# Nanobody design against a peptidase A2 domain-containing protein from Leptolyngbyaceae

Target sequence: MSSKSIYRLQRYGTLFILRAVVMGETEDSRVLRLLVDTGSSFTVLSATILREIGCQADLSTRKISIMAAGGMIQAPTLQVPSFHCLGQQVENFRAIALDLPFNPLVNGLLGVDFLDRCGAVIDIKKSEIRVQPE

Starting nanobody (both chains are numbered sequentially): QVQLQESGGGLVQAGGSLRLSCAASGRRFGIHTMGWYRQAPGKERELVATIDLAGYTKYADSVRGRFTIARDNAKNTVYLQMNSLNPEDTAVYYCNAFRKVIGSGRTYNYWGQGTQVTVSS

Structure prediction before any mutation:
Amino acid sequence: MSSKSIYRLQRYGTLFILRAVVMGETEDSRVLRLLVDTGSSFTVLSATILREIGCQADLSTRKISIMAAGGMIQAPTLQVPSFHCLGQQVENFRAIALDLPFNPLVNGLLGVDFLDRCGAVIDIKKSEIRVQPE
Amino acid sequence: QVQLQESGGGLVQAGGSLRLSCAASGRRFGIHTMGWYRQAPGKERELVATIDLAGYTKYADSVRGRFTIARDNAKNTVYLQMNSLNPEDTAVYYCNAFRKVIGSGRTYNYWGQGTQVTVSS
Repeated sequence: MSSKSIYRLQRYGTLFILRAVVMGETEDSRVLRLLVDTGSSFTVLSATILREIGCQADLSTRKISIMAAGGMIQAPTLQVPSFHCLGQQVENFRAIALDLPFNPLVNGLLGVDFLDRCGAVIDIKKSEIRVQPE
Repeated sequence: QVQLQESGGGLVQAGGSLRLSCAASGRRFGIHTMGWYRQAPGKERELVATIDLAGYTKYADSVRGRFTIARDNAKNTVYLQMNSLNPEDTAVYYCNAFRKVIGSGRTYNYWGQGTQVTVSS
């Protein structure tokens, strides 16, 4: 019976937003507002914010094809030195680096890749996410 | 390595208030969960409150509603506002910085020297 890691989500209309933190190679950190998105297989972080902390694409950066709501797109993946979210800190976290201009309230998406890792349970009525530590 | 220095402890009458401060210095406290723990004589150290880098808080049931933890990232300082104090709150209060790295299993755990809080009836 583990109810020890419950996080209140910020509700904005039908969107649920939480805060996460990234730290780059320069040890700069930024707080990110991420949309909790069960429709995304991958976590997406603002390319602009990642560049500000020293994480940016170059010609050798790996790109992958991802299915977005509007179809397939190409996006780079970047390894972020530290990612803190939902009480878990992951070093060398690989995420898609993409700006999402259609939603100015968020700096990215928290995808199923991370939600599954922490055993997340989303309670829509209470605007909460409950996680199980590994 | 993070170094922690508490201040603000002392003697206070029951029903009173105190504000504890913990100044952090050294390498990157900014990715640590900060917290306050307390230890009364003859008892084990217990959690009082934590605040992570993103601002999420947790409180022990015994202090919920009376204590507030806050973090000022610009000053690398964490605070504990303690209201409605009672004699059972008498303890040494320790500042803590904690970080657990998933995957590697590494943990980083730093403690301050502690500050005495005494609540008289």

Every structure and effect described here comes from computational prediction, not measurement.

## The CDR1 and CDR3 loops

Problem: Do His32 to Ser and Gly103 to Asn improve predicted binding over the starting nanobody?

Solution: Yes, it improves. Neither old residue holds a steady contact. Ser32 only grazes target His84 and Gly87, while Asn103 packs against target Val90 and hydrogen-bonds to the Glu91 backbone. Binder Phe29 gains target Pro81 and Ser82, although binder Ile31 loses Met23 and Gln89. The two replacements share the credit, and this candidate becomes the parent sequence.

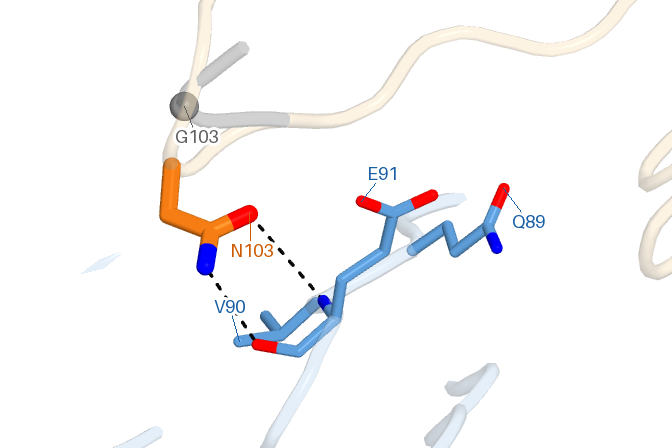
Gly103 to Asn beside target Gln89, Val90 and Glu91, with the old side chain gray, the new orange and the target blue. Dashes in these pictures mark polar contacts in a single prediction; only those that persist from model to model count as bonds in the text.

Problem: Where does Lys100 to Arg stand relative to the parent sequence?

Solution: Level with it in predicted binding. Lys100 merely brushes target Gln89 and Glu134, whereas Arg100 hydrogen-bonds to Gln88 and pairs backbones with Gln89. These added bonds bring no evident advantage, and the parent sequence stays.

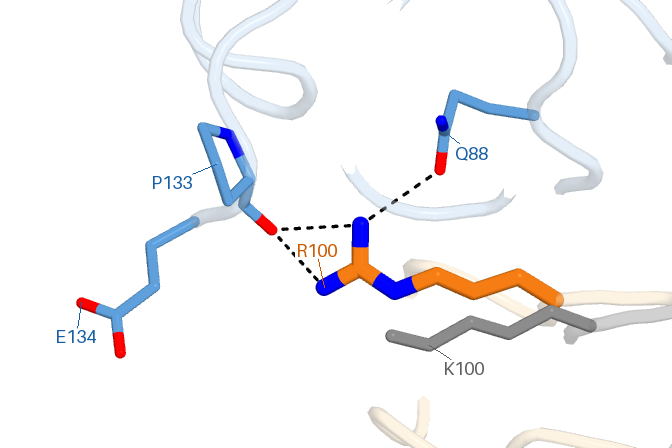
Lys100 to Arg near target Gln88, Pro133 and Glu134.

## CDR2 and its neighboring loops

Problem: Would a candidate with Tyr56 to Arg, Arg99 to Tyr and Lys100 to Asp be preferred?

Solution: No, the parent sequence is predicted to bind far better. The candidate has no reliable placement. In the parent, Tyr56 rests on target Tyr7 and Arg19 and bonds to the Arg19 backbone, while Arg99 bonds to Gln89 and forms a salt bridge with Glu91. Losing either could be costly, and Asp100 brings negative charge near target Glu134.

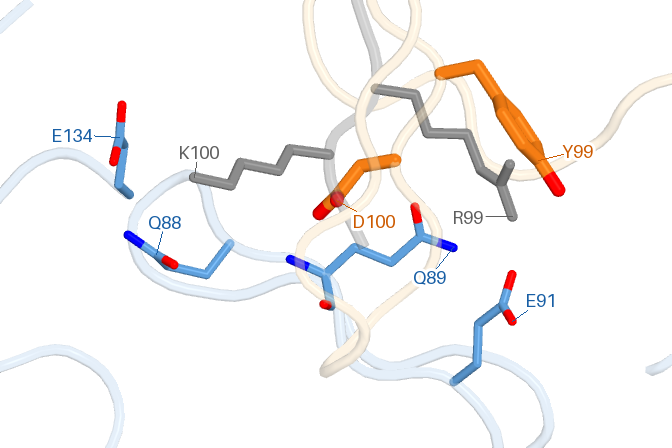
Lys100 to Asp and Arg99 to Tyr, laid onto the parent's pose, with target Gln88, Gln89, Glu91 and Glu134.

Problem: What do Gly30 to Asn, Leu53 to Gln and Tyr56 to Gln do to affinity?

Solution: They lower predicted affinity sharply, leaving the pose uncertain. Gly30 lies lightly against the target, and Leu53 packs on target Val21 and His84. Polar glutamines probably substitute poorly for the leucine and the tyrosine ring, though no single cause is isolated.

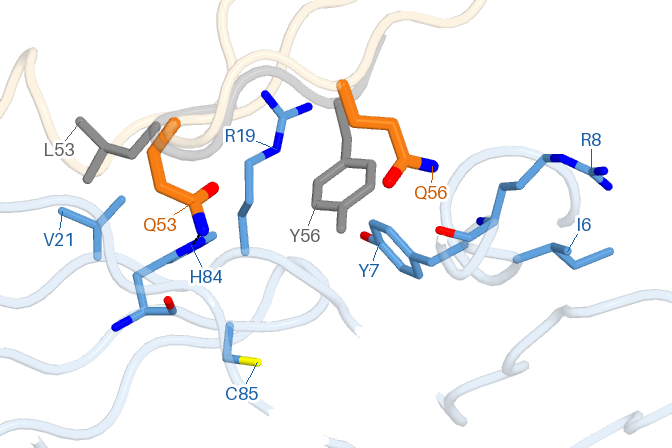
Leu53 to Gln and Tyr56 to Gln near target Tyr7, Arg19, Val21 and His84.

## Along CDR3

Problem: Do Lys100 to Arg, Val101 to Leu and Ile102 to Leu hurt binding?

Solution: No, they are predicted to help. Leu102 keeps isoleucine's contacts with target Gln88, Arg117 and the Gln89 backbone, and adds Val90, Phe114 and Cys118. Its shape seems to suit this largely hydrophobic patch. Position 101 shifts from target Glu91 to Gln89, Arg100 packs on Gln88 and Pro133, and Asn103 trades Val90 and Glu91 for Arg117. Since Arg100 alone is neutral, the leucines probably contribute. All three carry forward.

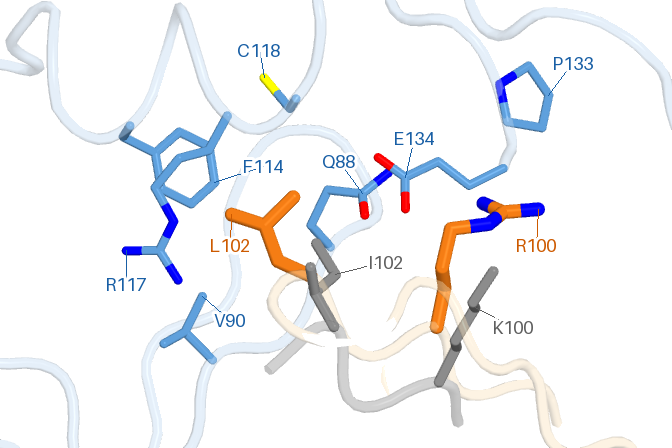
Ile102 to Leu and Lys100 to Arg near target Gln88, Val90, Phe114, Arg117 and Cys118.

Problem: Does Phe98 to Glu improve on the parent sequence?

Solution: Yes, predicted binding improves greatly. Phe98, at the base of CDR3, has no lasting contact, but Glu98 forms a salt bridge with target Lys4. Binder Tyr37, in the framework, also bonds to Lys4, and binder Lys58 to the target's Ser3 backbone, suggesting that the charge pair anchors the target's N-terminus. Binder Phe29 gains a backbone bond to target Glu27, while Asn103 releases Arg117. This becomes the parent sequence.

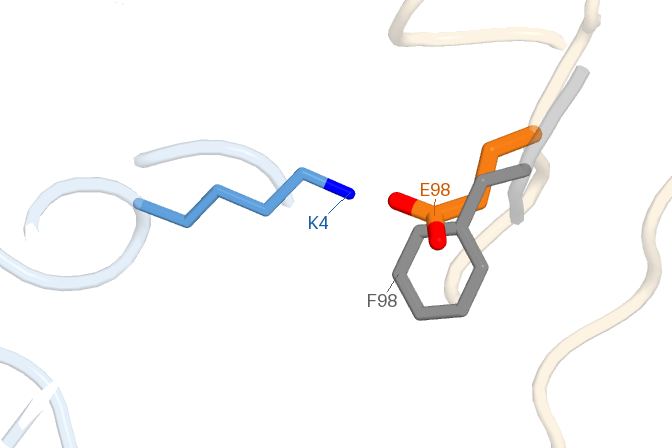
Phe98 to Glu beside target Lys4.

## The CDR2 and CDR3 contact patches

Problem: Where does a candidate with Leu53 to Lys and Leu102 to Phe stand?

Solution: Far behind the parent sequence in predicted binding, with no dependable pose. Lysine may bring an unwelcome charge to target Val21, and a rigid ring may fit poorly where Leu102 meets target Phe114 and Cys118.

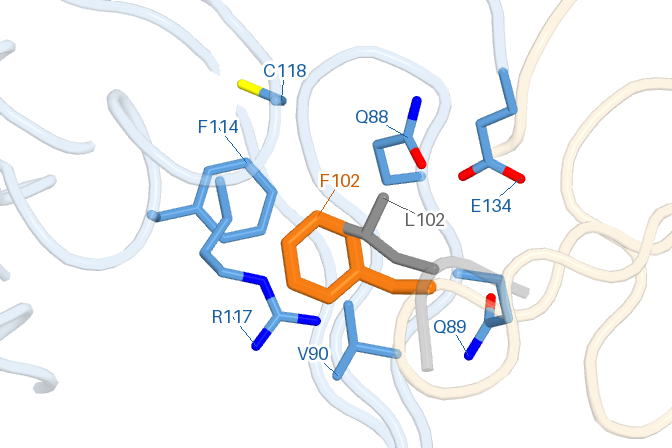
Leu102 to Phe among target Val90, Phe114, Arg117 and Cys118.

Problem: Would Thr50 to Trp with Asn103 to Glu be preferred?

Solution: No, the parent sequence is predicted to bind better. Thr50 only skims target Lys4, whereas Trp50 packs on Ser3 and Lys4, and Glu103 gains a salt bridge with Arg117. However, position 103 gives up the target Glu91 contacts it has in the parent, and binder Tyr37 and Lys58 lose their N-terminal hydrogen bonds. The new contacts apparently fail to repay those displaced.

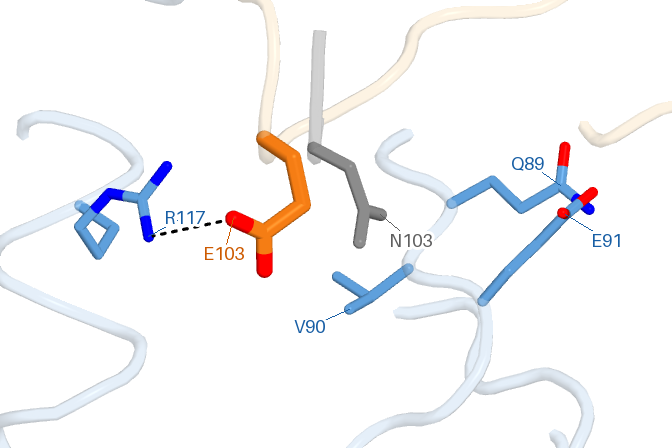
Asn103 to Glu near target Val90, Glu91 and Arg117.

## Around CDR1

Problem: What does Ser32 to Arg do to affinity?

Solution: It lowers predicted affinity greatly. Ser32 by now hydrogen-bonds to target His84, while Arg32 reaches the Gly87 backbone instead. Binder Phe29 loses target Glu27, and Tyr37 loses Lys4. A long side chain here seems to unsettle the wider interface.

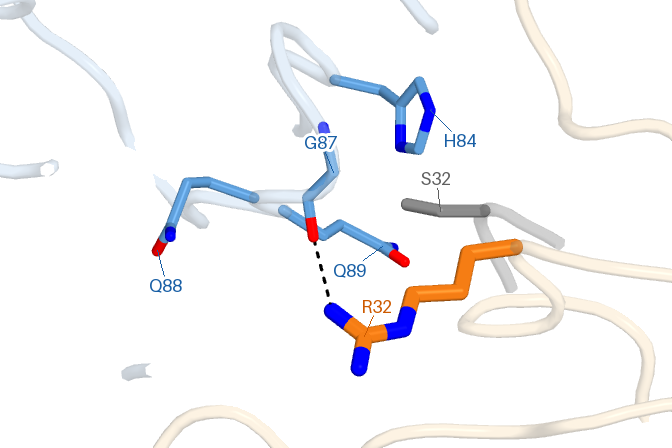
Ser32 to Arg near target His84, Gly87, Gln88 and Gln89.

Problem: Do Gly30 to Leu and Ser32 to Met hurt binding?

Solution: Yes, predicted binding suffers badly. Neither new residue keeps a stable contact, so the bond to target His84 disappears. Binder Ile31 picks up target Met23, but Phe29 loses Met23 and Glu27. Larger residues may prevent CDR1 from lying close.

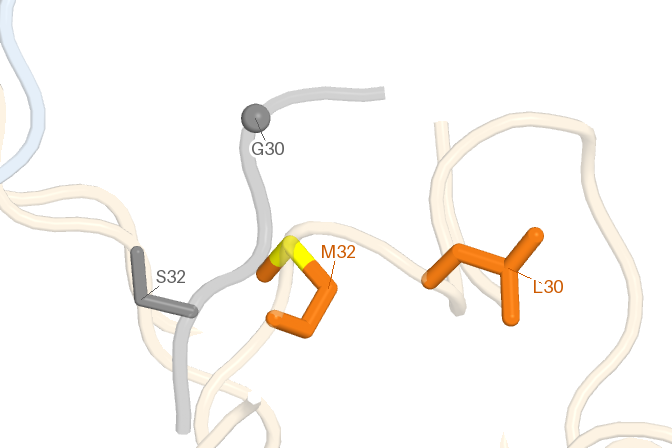
Gly30 to Leu and Ser32 to Met, with the old binder laid onto the new pose and no target residue near enough to draw.

Problem: Do Phe29 to Asn, Asn103 to Arg and Gly105 to Tyr improve binding?

Solution: No, predicted binding declines steeply, and no convincing pose emerges. Phe29 spans target Met23, Glu27, Pro81, Ser82 and Glu91, a surface that asparagine probably cannot cover. The other replacements remove Asn103's amide and add bulk near target Glu134, so the cause remains open.

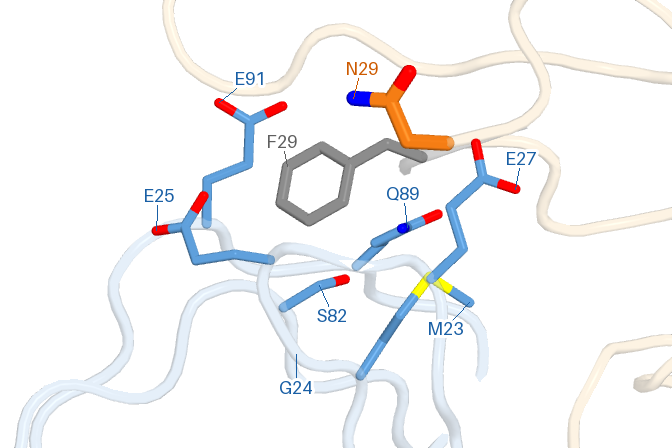
Phe29 to Asn near target Met23, Glu27, Ser82 and Glu91.

## Position 56 and the surrounding loops

Problem: Where does Gly30 to Gln with Tyr56 to Trp stand?

Solution: Far behind the parent sequence in predicted binding. Trp56 packs on target Tyr7 and Arg8 but loses both the packing and the hydrogen bond at Arg19. Gln30 meets target Met23, while binder Phe29 loses Pro81 and Ser82. Either enlargement could be responsible.

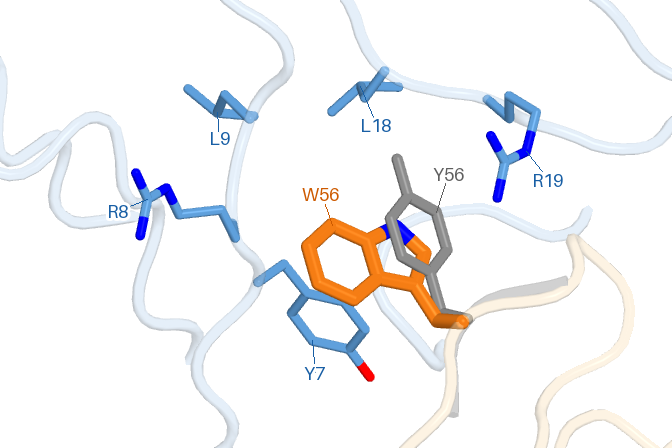
Tyr56 to Trp near target Tyr7, Arg8 and Arg19.

Problem: Would Tyr56 to Asn with Leu101 to Phe be preferred?

Solution: No, the parent sequence is predicted to bind much better. Asn56 hardly reaches target Tyr7 and loses Arg19. Phe101 keeps target Gln89 but drops Glu91, and Asn103 leaves Val90 and Glu91 for Arg117. Both loops appear less well seated.

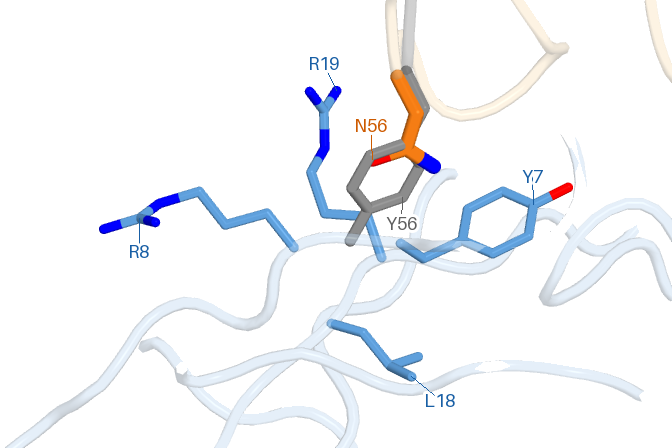
Tyr56 to Asn near target Tyr7, Arg8, Leu18 and Arg19.

Problem: What do Leu53 to Val, Tyr56 to Phe and Asn103 to Ile do to affinity?

Solution: They lower predicted affinity drastically, with no trustworthy pose. Valine shortens the reach toward target Val21, phenylalanine lacks the hydroxyl that probably bonds to the Arg19 backbone, and isoleucine has no side-chain donor for the Glu91 backbone. Modest losses may be adding up.

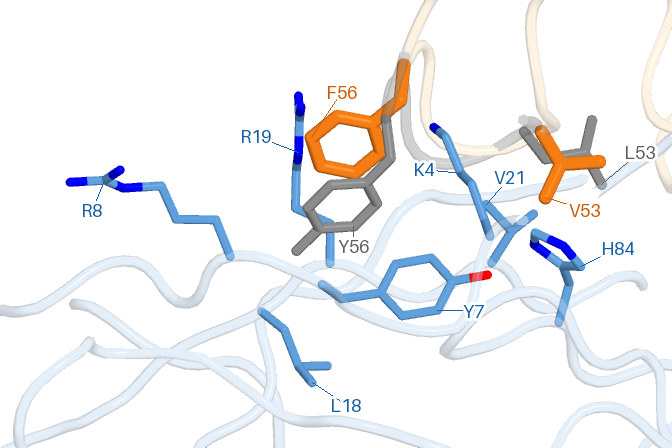
Tyr56 to Phe and Leu53 to Val near target Tyr7, Arg19, Val21 and His84.

## The CDR3 tip

Problem: Does Asn103 to Gly hurt binding?

Solution: Yes, predicted binding suffers. Glycine gives up target Val90 and Glu91 and only brushes Gln88 and Arg117. CDR1 finds new bonds to target Gln89 and Glu91, but binder Phe29 loses its bond to Glu27 and Leu53 loses Val21. This lone reversal supports a real contribution from Asn103 in the model.

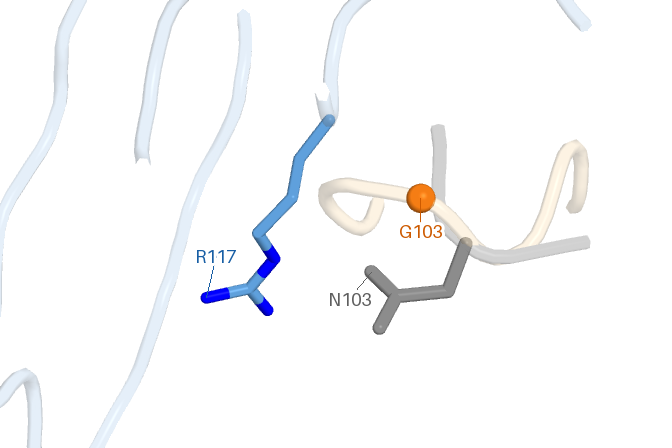
Asn103 to Gly near target Arg117, with the old binder laid onto the new pose.

Problem: Do Arg100 to Thr and Leu102 to Phe improve binding?

Solution: No, predicted binding falls heavily. Thr100 makes no consistent contact, and Phe102 retains only target Val90, so both backbone bonds to Gln89 vanish. Binder Ser32 and Tyr37 also lose their hydrogen bonds, suggesting a disturbance beyond CDR3.

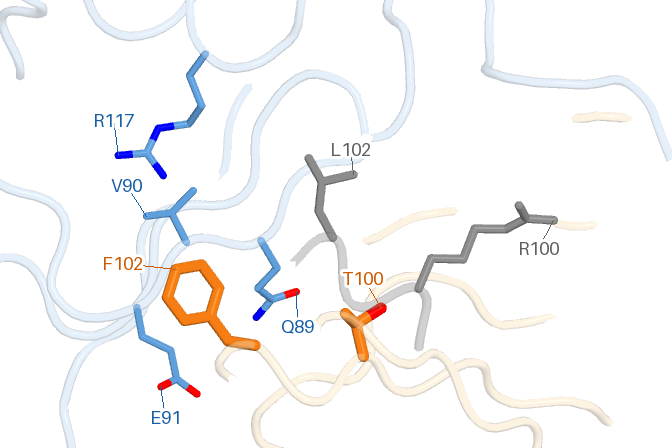
Leu102 to Phe and Arg100 to Thr near target Gln89, Val90, Glu91 and Arg117, with the old binder laid onto the new pose.

## What this target wants

The best design carries Ser32, Glu98, Arg100, Leu101, Leu102 and Asn103. It has a confidently modelled interface and is predicted to bind far better than the starting nanobody.

Final sequence: QVQLQESGGGLVQAGGSLRLSCAASGRRFGISTMGWYRQAPGKERELVATIDLAGYTKYADSVRGRFTIARDNAKNTVYLQMNSLNPEDTAVYYCNAERRLLNSGRTYNYWGQGTQVTVSS

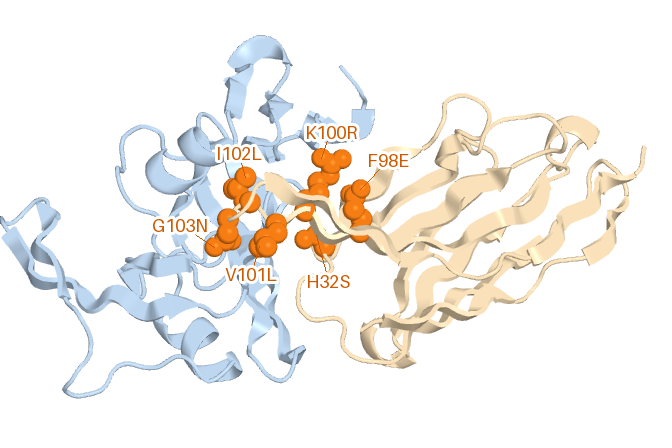
The final complex, target pale blue and binder pale orange, with changed side chains as orange spheres.

The predictions favor an acidic residue at binder position 98 facing target Lys4, supported by binder Tyr37 and Lys58. They favor a CDR3 that pairs backbones with target Gln89, with Arg99 meeting Glu91, Leu102 covering the Val90, Phe114 and Cys118 patch, and the small amide of Asn103 beside Val90 and Glu91.

In CDR1, they favor a broad aromatic at 29, glycine at 30 and a small polar residue at 32 for target His84. In CDR2, they favor leucine at 53 against target Val21 and tyrosine at 56 against Tyr7 and Arg19. Only positions 32, 98, 100 and 103 are tested singly, so the other preferences are less certain.

The predictions argue against bulk at 30 or 32, phenylalanine at 102, replacing Leu53 or Tyr56, and new contacts that displace the hydrogen bonds at the target's N-terminus.